Interviewer: The target is the bacterial UPF0250 protein Alvin_2866: MSDQTETLMTFPCRFAVKAMGPAGRGLEAVVVEIVSRHAEGVDETAISVRESRGGKWIAVTLTFEAHSKPQLDAIYQELSAHELVAWAL

The starting binder is an antibody Fv: VH: QVQLQQPGSELVRPGASVKLSCKASGYTLTGKEIHWVKQRPGQGLEWIGNIFSSNGDTNYNEKFKRKATLTVDTSSNTAYMELSSLTSEDSAVYFCTVRSLAYWGQGTSVTVSS VL: DVVMTQTPLSLPVSLGDQASISCRSSQSLVDSDGSSRLHWYLQKPGQSPKLLIYKVSIRLSGVPDRFSGSGSGTDFTLKISRVEAEDLGVYFCSQDLTDPITFGGGTKLEIK

Modelled complex:
């Protein structure tokens, strides 16, 4: 195989962002809104939600088409700043 | 810029307790998860646990459940870890971290000396 | 607990060399979304660890493109295509799929 093959993302690609925060506070909508500010054609039904730590917390995963590293960085910057997002990575 | 300020060192006696601070600037701890990590020379990194600042919920590594107590004071934007019943095994550098271990304080070197 | 095994423990290099660091987990790190929750840190002498790469291959902002990560499941590799002096230090892999969060034992990248 080519020695120049890197493990870098090749854009465009399907990318899943995951954010965790308190249940019942609308974190799902926050994730969709933030990602939609930076990405076109976000399918709101491509969201999944799992309960964590006894149901008080949720992990929200939204899969979308990512087009660049700066786009991903901007999404994570906004997620990490939002008060309902305990962490995102 | 996110900065997590920790005191550089603490010298403590065996059997005592110490409360380590982690003050955030450029980053609001409200609603955030704060983690703590121990590093001894030659032992690598050990995750101690985390605290959710919104309600004080904690999750501890079983190894540290009877050693460490995590708290957070959102009004001062400061997280704390108290280590109790100190022994020489507790001599280490202790880091606070935020954003899924992406941003780390510079660590507090705790020395337990008899 | 998920055990993270790094090899080598020490990796002496000359500046400009390629470096390759291995991390193996005792369990699969694949999350429900298909991504693997394996992350790489660099701790330079006298400093705290800094996140370099998250979820196997995604560089944090500001990390040079000479760093690349690969792997899946339980076997992961960090490569540095041309080592520079600023790259020297101890590299750790970590997993955050399963509590407790666990780290590899570290690989010291140092000058021959």
């Amino acid at each position: 195989m080519s020695d120049q093959t890197e493990t870098l993302m090749t854009f465009p690609c399907r990318f899943a962002v995951k954010a965790m925060g308190p249940a019942g506070r609308g974190l799902e909508a926050v994730v969709v809104e933030i990602v939609s500010r930076h990405a076109e054609g976000v399918d709101e039904t491509a969201i999944s939600v799992r309960e964590s730590r006894g149901g008080k917390w949720i992990a929200v995963t939204l899969t979308f088409e990512a087009h660049s590293k700066p786009q991903l960085d901007a999404i994570y910057q906004e997620l990490s700043a939002h008060e309902l997002v305990a962490w995102a990575l | 810029q996110v900065q997590l300020q920790q005191p550089g060192s603490e010298l403590v006696r065996p059997g005592a307790s110490v409360k380590l601070s982690c003050k955030a600037s450029g980053y609001t701890l409200t609603g955030k998860e704060i983690h703590w990590v121990k590093q001894r020379p030659g032992q690598g990194l050990e995750w101690i646990g985390n605290i959710f600042s919104s309600n004080g919920d904690t999750n501890y590594n079983e190894k540290f459940k009877r050693k460490a107590t995590l708290t957070v004071d959102t009004s001062s934007n400061t997280a704390y870890m108290e280590l109790s019943s100190l022994t020489s095994e507790d001599s280490a550098v202790y880091f606070c971290t935020v954003r899924s271990l992406a941003y780390w304080g510079q660590g507090t070197s705790v020395t337990v000396s008899s | 607990d998920v055990v993270m095994t790094q090899t080598p423990l020490s990796l002496p290099v000359s500046l400009g060399d390629q470096a390759s660091i291995s991390c193996r987990s005792s369990q699969s790190l694949v999350d429900s979304d298909g991504s693997s929750r394996l992350h790489w840190y660099l701790q330079k002498p006298g400093q705290s660890p800094k996140l370099l790469i998250y979820k196997v291959s995604i560089r944090l902002s500001g990390v040079p493109d000479r760093f690349s990560g690969s792997g899946s499941g339980t076997d992961f590799t960090l490569k540095i295509s041309r080592v520079e002096a600023e790259d020297l230090g101890v590299y750790f892999c970590s997993q955050d799929l399963t509590d407790p969060i666990t780290f590899g034992g570290g690989t010291k990248l140092e000058i021959k």

Where do they meet?

Designer: Along the target's strands, including its closing stretch from Ala86 to Leu89, and the helix bearing Tyr76 and Ser80. H: and L: mark the antibody's heavy and light chains, each numbered sequentially; unprefixed residues are the target's. All structures and outcomes here are computed, not measured. Each step is compared with the reference, the best design so far.

Interviewer: L:Arg37, in CDR-L1, sits near the like-charged Lys18. Would you estimate that L:Arg37Phe strengthens, weakens or preserves binding?

Designer: Weakens it greatly, by this estimate. No reliable pose emerges. Removing a repulsion sounds helpful, but a rigid, nonpolar ring may suit these polar surroundings poorly.

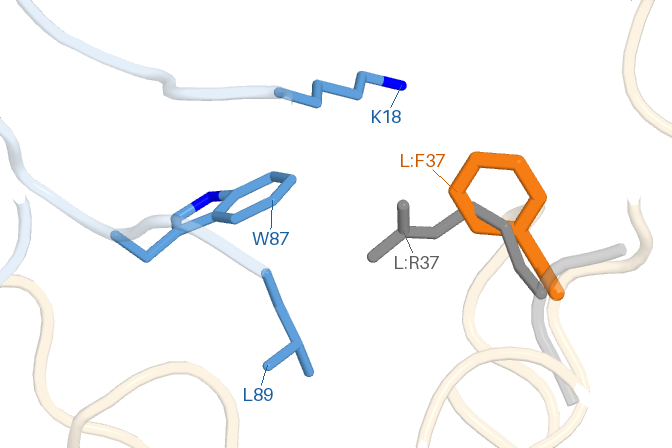
L:Arg37Phe laid onto the earlier pose near Lys18, Trp87 and Leu89, with the old side chain gray, the new one orange and target residues blue. Here and below, any dashes link polar atoms that lie close in one sampled model; the description keeps to bonds found in a majority of the models.

Interviewer: H:Asp57, in CDR-H2, hydrogen-bonds to Trp57. Quick check on H:Asp57Glu: gain, loss or wash?

Designer: A large predicted loss, leaving the binding mode uncertain. The charge is unchanged, so the extra methylene probably misplaces the carboxylate.

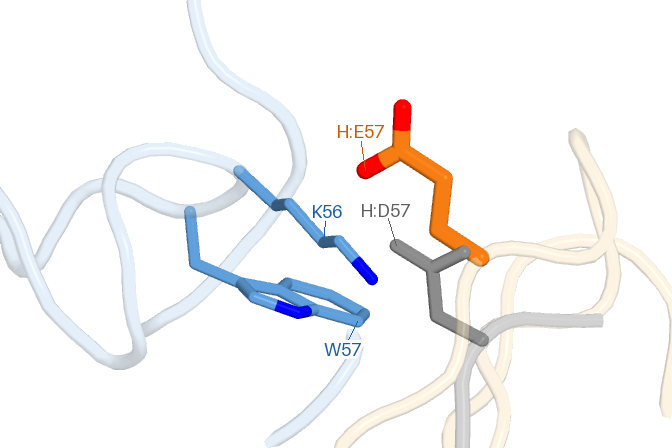
H:Asp57Glu with Lys56 and Trp57.

Interviewer: H:Glu33, in CDR-H1, forms a salt bridge with Arg53, hydrogen-bonds to and packs against Trp87, and pairs backbones with Ala86. How is binding affected by H:Glu33Lys?

Designer: Very negatively, in the prediction, with no dependable placement. Reversing the charge presumably turns attraction to Arg53 into repulsion.

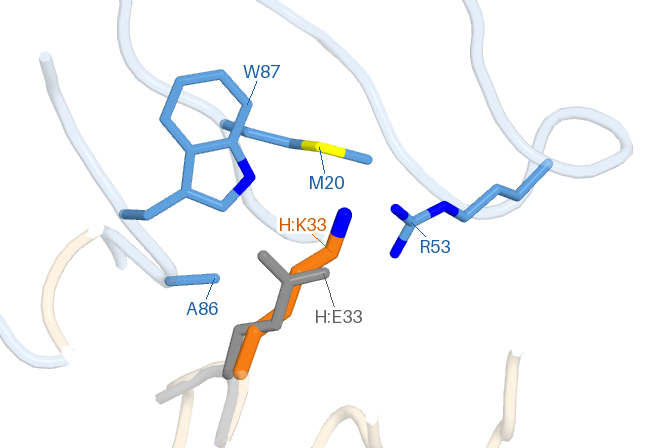
H:Glu33Lys laid onto the earlier pose beside Met20, Arg53, Ala86 and Trp87.

Interviewer: H:Asn55, in CDR-H2, only grazes Trp57. Should I prioritize H:Asn55Ser?

Designer: No, predicted binding falls sharply and the pose becomes uncertain. So faint a contact doesn't explain that; perhaps the asparagine shapes its loop.

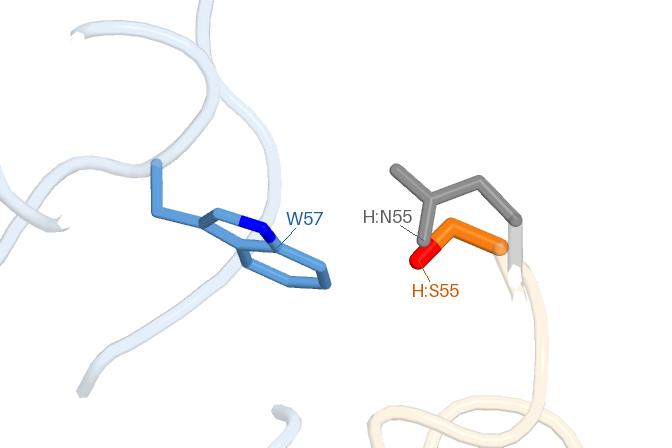
H:Asn55Ser with Trp57.

Interviewer: L:Ile58, in CDR-L2, rests against Met9 and Phe15. Does the L:Ile58Phe variant hold on as well as before?

Designer: Yes, and it is predicted to do better, so it becomes the reference. The ring keeps both partners and reaches Cys13 and Leu72, probably filling a hydrophobic patch more completely. Elsewhere, H:Asp57 gains a salt bridge with Lys56, H:Arg99 a hydrogen bond to Ser80, and L:Tyr54 packing on Phe15, while L:Arg59 loses its backbone hydrogen bond to Lys69.

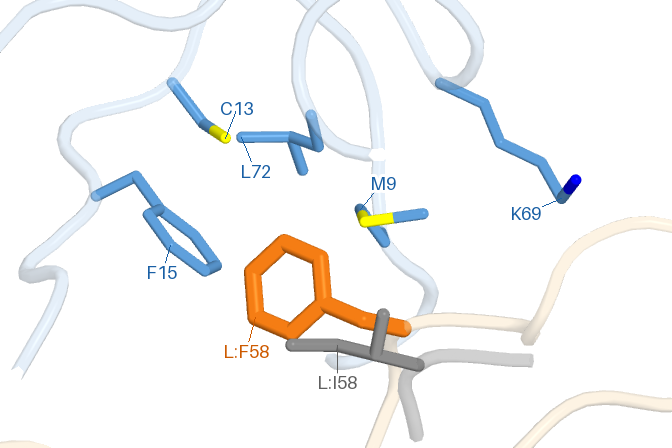
L:Ile58Phe with Met9, Cys13, Phe15, Lys69 and Leu72.

Interviewer: H:Tyr27, in CDR-H1, just brushes Ser80. Is binding worse or better with H:Tyr27Lys?

Designer: Worse, as modelled. Lysine only skims Ala81. L:Arg37 gains a hydrogen bond to Leu89's backbone, but H:Arg99 loses its hold on Ser80 and H:Ser100 its packing on Leu89. The tyrosine may brace the neighboring loops.

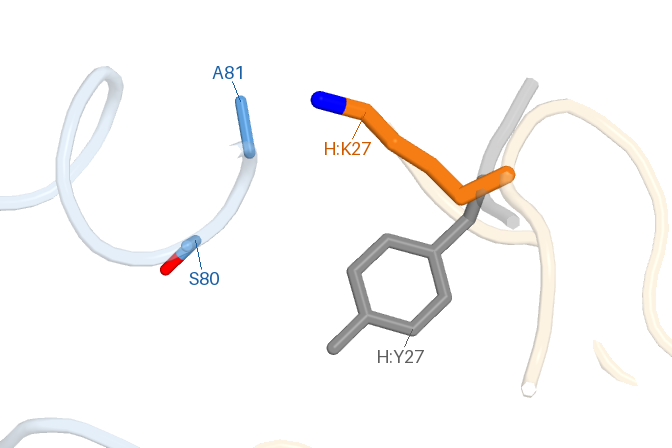
H:Tyr27Lys with Ser80 and Ala81.

Interviewer: H:Ser100, in CDR-H3, lies against Leu89. What's your best estimate for H:Ser100Val?

Designer: It roughly preserves binding, by this estimate. Valine packs on Trp87 instead, and H:Arg99 loses its hydrogen bond to Ser80. The changes may cancel, and the reference keeps serine.

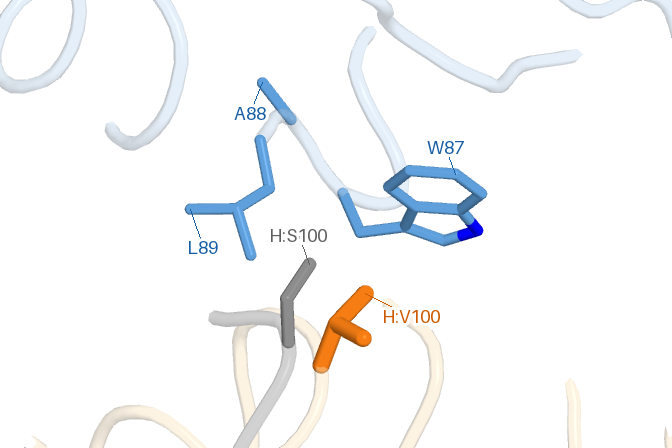
H:Ser100Val with Trp87, Ala88 and Leu89.

Interviewer: H:Lys32, in CDR-H1, hydrogen-bonds to the backbone of Ser80, His82 and Val85. Is H:Lys32Leu a gain, loss or wash?

Designer: A heavy computed loss, with no convincing pose. Lysine's ammonium group appears to cap the carbonyls where the helix ends, and leucine's side chain cannot donate hydrogen bonds.

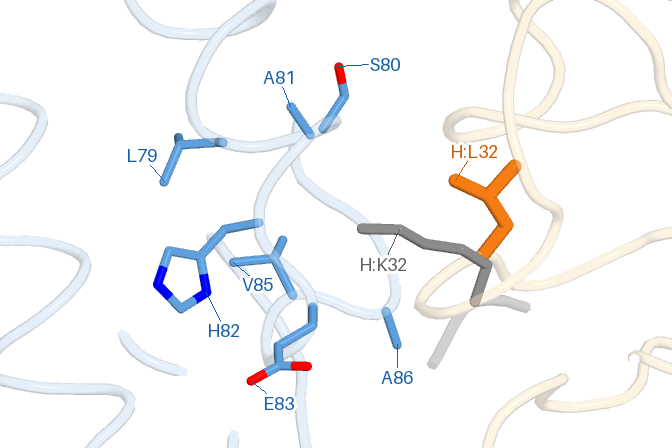
H:Lys32Leu laid onto the earlier pose near Ser80, His82 and Val85.

Interviewer: L:His39, in CDR-L1, makes only glancing contact with Leu89. How does L:His39Trp affect binding?

Designer: Negatively, by a wide predicted margin, and the complex no longer settles clearly. Tryptophan may be too bulky for this spot near the junction of the antibody's chains.

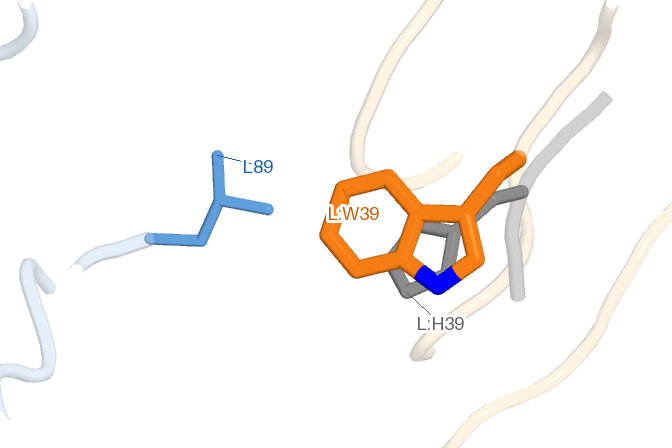
L:His39Trp with Leu89.

Interviewer: L:Ser57, in CDR-L2, scarcely reaches Met9 in the reference. Should L:Ser57Phe be a priority?

Designer: No particular reason; predicted binding is about unchanged. The ring packs on Met9, H:Arg99 on Trp87 and H:Leu101 on Ser80, but H:Arg99 lets go of Ser80 and H:Ser100 of Leu89. That looks like an even trade, and the reference stays.

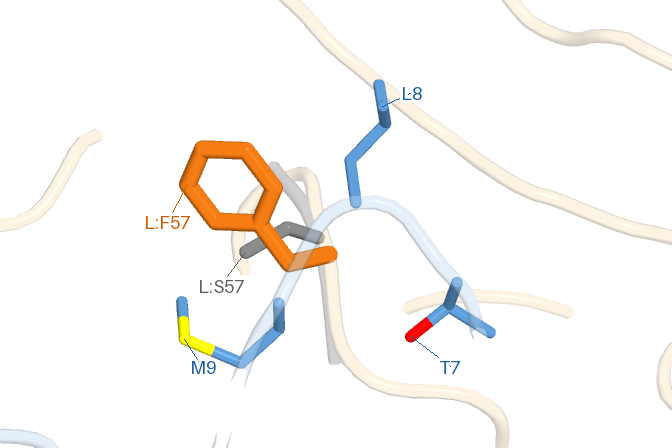
L:Ser57Phe with Thr7, Leu8 and Met9.

Interviewer: H:Asn50, in CDR-H2, has no steady target contact. Does H:Asn50Asp hold on as well?

Designer: No, it is expected to hold far less well, and its placement is unclear. The contacts offer no explanation, though a partly buried charge could be costly even with Arg53 nearby.

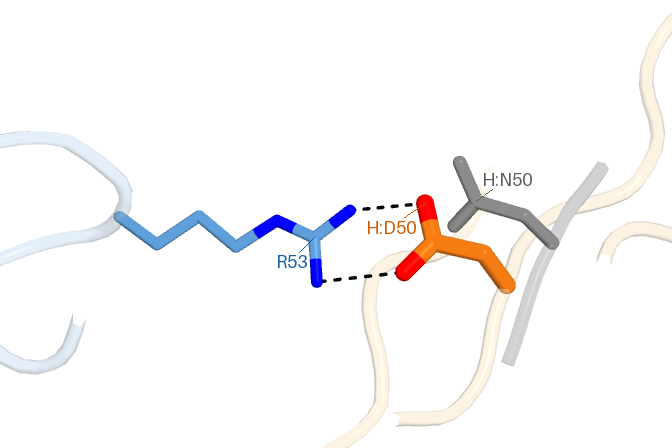
H:Asn50Asp with Arg53.

Interviewer: L:Asp31, in CDR-L1, forms a salt bridge with Lys18. Worse or better with L:Asp31Thr?

Designer: Much worse in the model, which finds no trustworthy arrangement. Neutral threonine cannot make that bridge, and it probably leaves Lys18 facing L:Arg37 with less compensating charge.

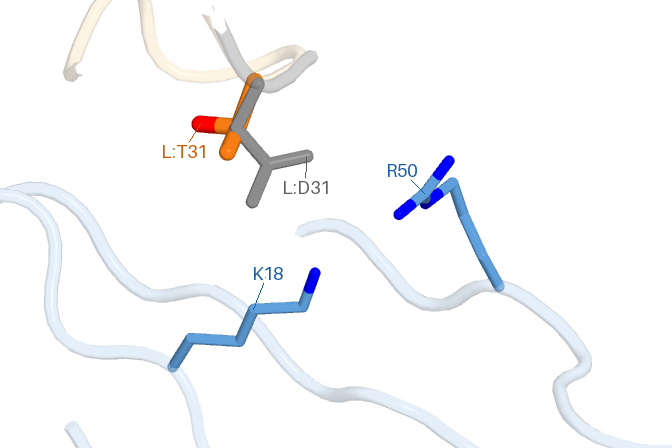
L:Asp31Thr laid onto the earlier pose near Lys18 and Arg50.

Interviewer: L:Asp96, in CDR-L3, lightly touches Leu89. Does L:Asp96Met strengthen, weaken or preserve binding?

Designer: Weakens it severely, by this estimate, with the pose in doubt. That slight contact doesn't account for it; the aspartate may support polar interactions within the antibody.

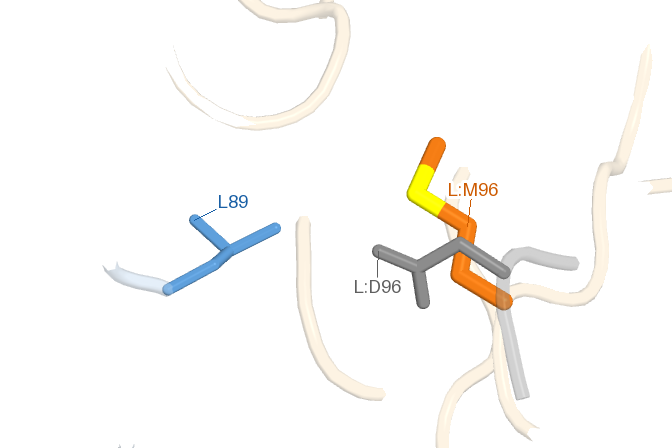
L:Asp96Met with Leu89.

Interviewer: Back to H:Lys32 and its bonds to the Ser80, His82 and Val85 backbone. H:Lys32Ser: gain, loss or wash?

Designer: A large predicted loss, without a clear pose. Serine can donate a hydrogen bond but is short and neutral. Taken with leucine, this suggests the site needs both reach and a charged donor.

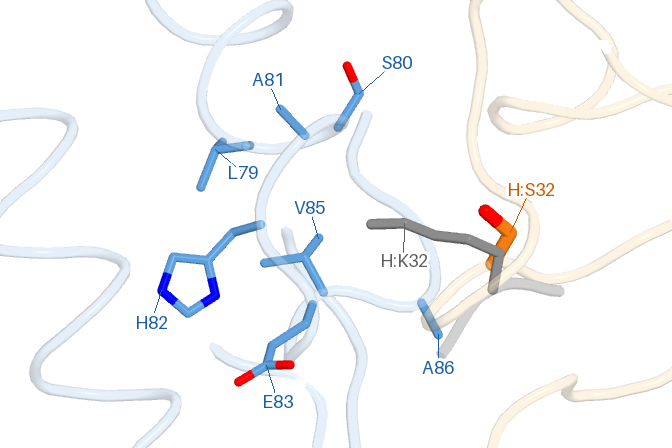
H:Lys32Ser laid onto the earlier pose near Ser80, His82 and Val85.

Interviewer: H:Arg99, in CDR-H3, hydrogen-bonds to Ser80 and packs against it. What does H:Arg99Lys do to binding?

Designer: It affects predicted binding negatively. Lysine keeps the hydrogen bond but loses the packing, so arginine's broad, flat guanidinium seems to offer more than charge.

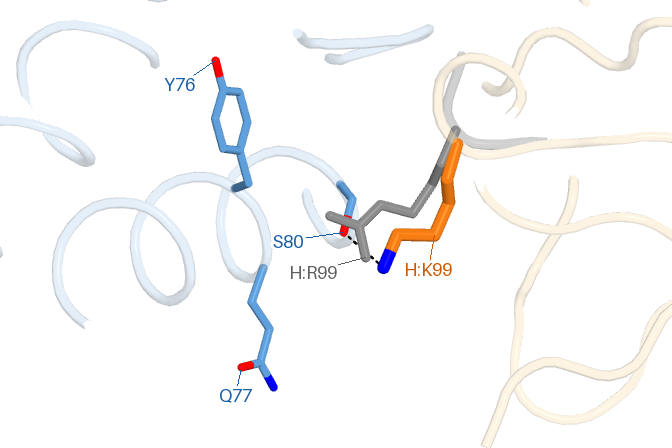
H:Arg99Lys with Tyr76, Gln77 and Ser80.

Interviewer: L:Leu60, at the edge of CDR-L2, makes a backbone hydrogen bond to Lys69. Should I prioritize L:Leu60Ala?

Designer: Yes, predicted binding rises, and it joins L:Ile58Phe in the reference. Alanine keeps the same bond, so the contacts don't explain the gain. A smaller side chain might let the loop settle more comfortably.

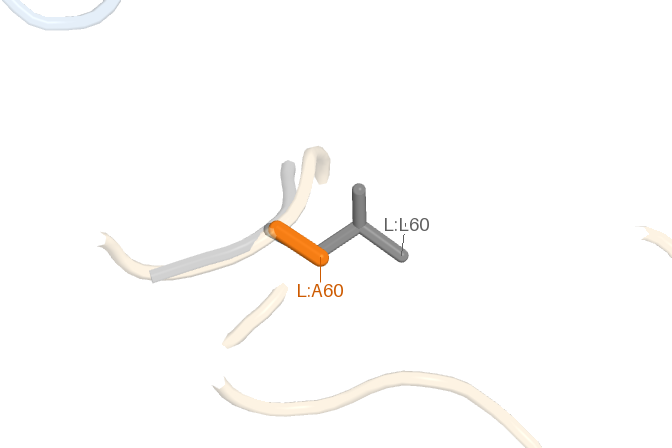
L:Leu60Ala, with no target residue close enough to be drawn.

Interviewer: In this reference, L:Ser57 packs against Leu8. Does L:Ser57Phe hold on as well here?

Designer: Yes, and the prediction is even better, so it is kept. The ring lies on Met9 and the framework's L:Ser70 gains packing on Glu6, while H:Glu33 loses packing on Ala86. The same mutation was neutral before L:Leu60Ala, which suggests its value depends on the surrounding loop.

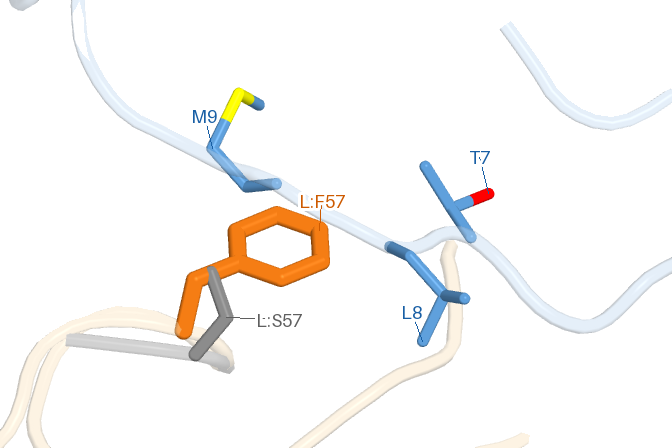
L:Ser57Phe with Thr7, Leu8 and Met9.

Interviewer: Which design comes out best overall?

Designer: The one combining L:Ile58Phe, L:Leu60Ala and L:Ser57Phe, all in CDR-L2. It has a confidently modelled interface and is predicted to bind far better than the start: VH: QVQLQQPGSELVRPGASVKLSCKASGYTLTGKEIHWVKQRPGQGLEWIGNIFSSNGDTNYNEKFKRKATLTVDTSSNTAYMELSSLTSEDSAVYFCTVRSLAYWGQGTSVTVSS VL: DVVMTQTPLSLPVSLGDQASISCRSSQSLVDSDGSSRLHWYLQKPGQSPKLLIYKVFFRASGVPDRFSGSGSGTDFTLKISRVEAEDLGVYFCSQDLTDPITFGGGTKLEIK

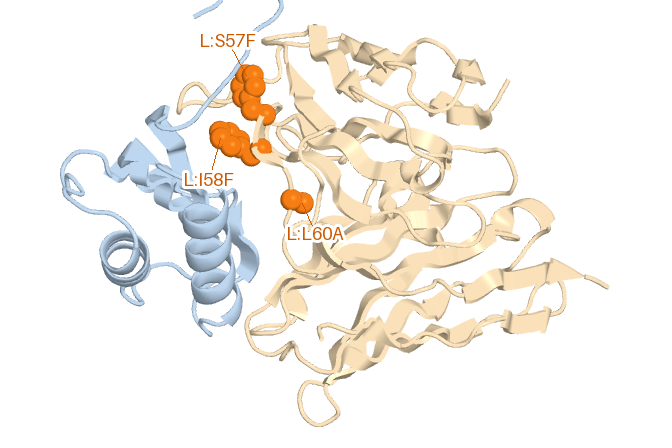
The whole final complex, with the target pale blue, the binder pale orange and the side chains that differ from the start as orange spheres.

Interviewer: So what does this target want from a binder?

Designer: The predictions favor aromatic packing on its hydrophobic patch. L:Phe58 covers Met9, Phe11, Cys13, Phe15 and Leu72, with L:Tyr54 alongside on Phe15, Tyr76 and Leu89. L:Phe57 adds contact with Met9, paying off once the small L:Ala60 is present. On the heavy chain, H:Phe52 lies against Met20, Trp57 and Ala86.

They also favor keeping precise polar partners: H:Lys32 for the carbonyls at the helix end, H:Arg99 for Ser80 and the Tyr76 backbone, H:Glu33 against Ala86 and Trp87, and short acids at H:Asp57 for Lys56 and Trp57 and at L:Asp31 for Lys18. H:Ser100 tolerates valine without benefit.

They argue against removing or reversing those charges, and even against the conservative swaps H:Asp57Glu and H:Arg99Lys. Nor is a faint or awkward contact a safe place to mutate: the replacements tried at H:Tyr27, H:Asn50, H:Asn55, L:Arg37, L:His39 and L:Asp96 all lower predicted binding.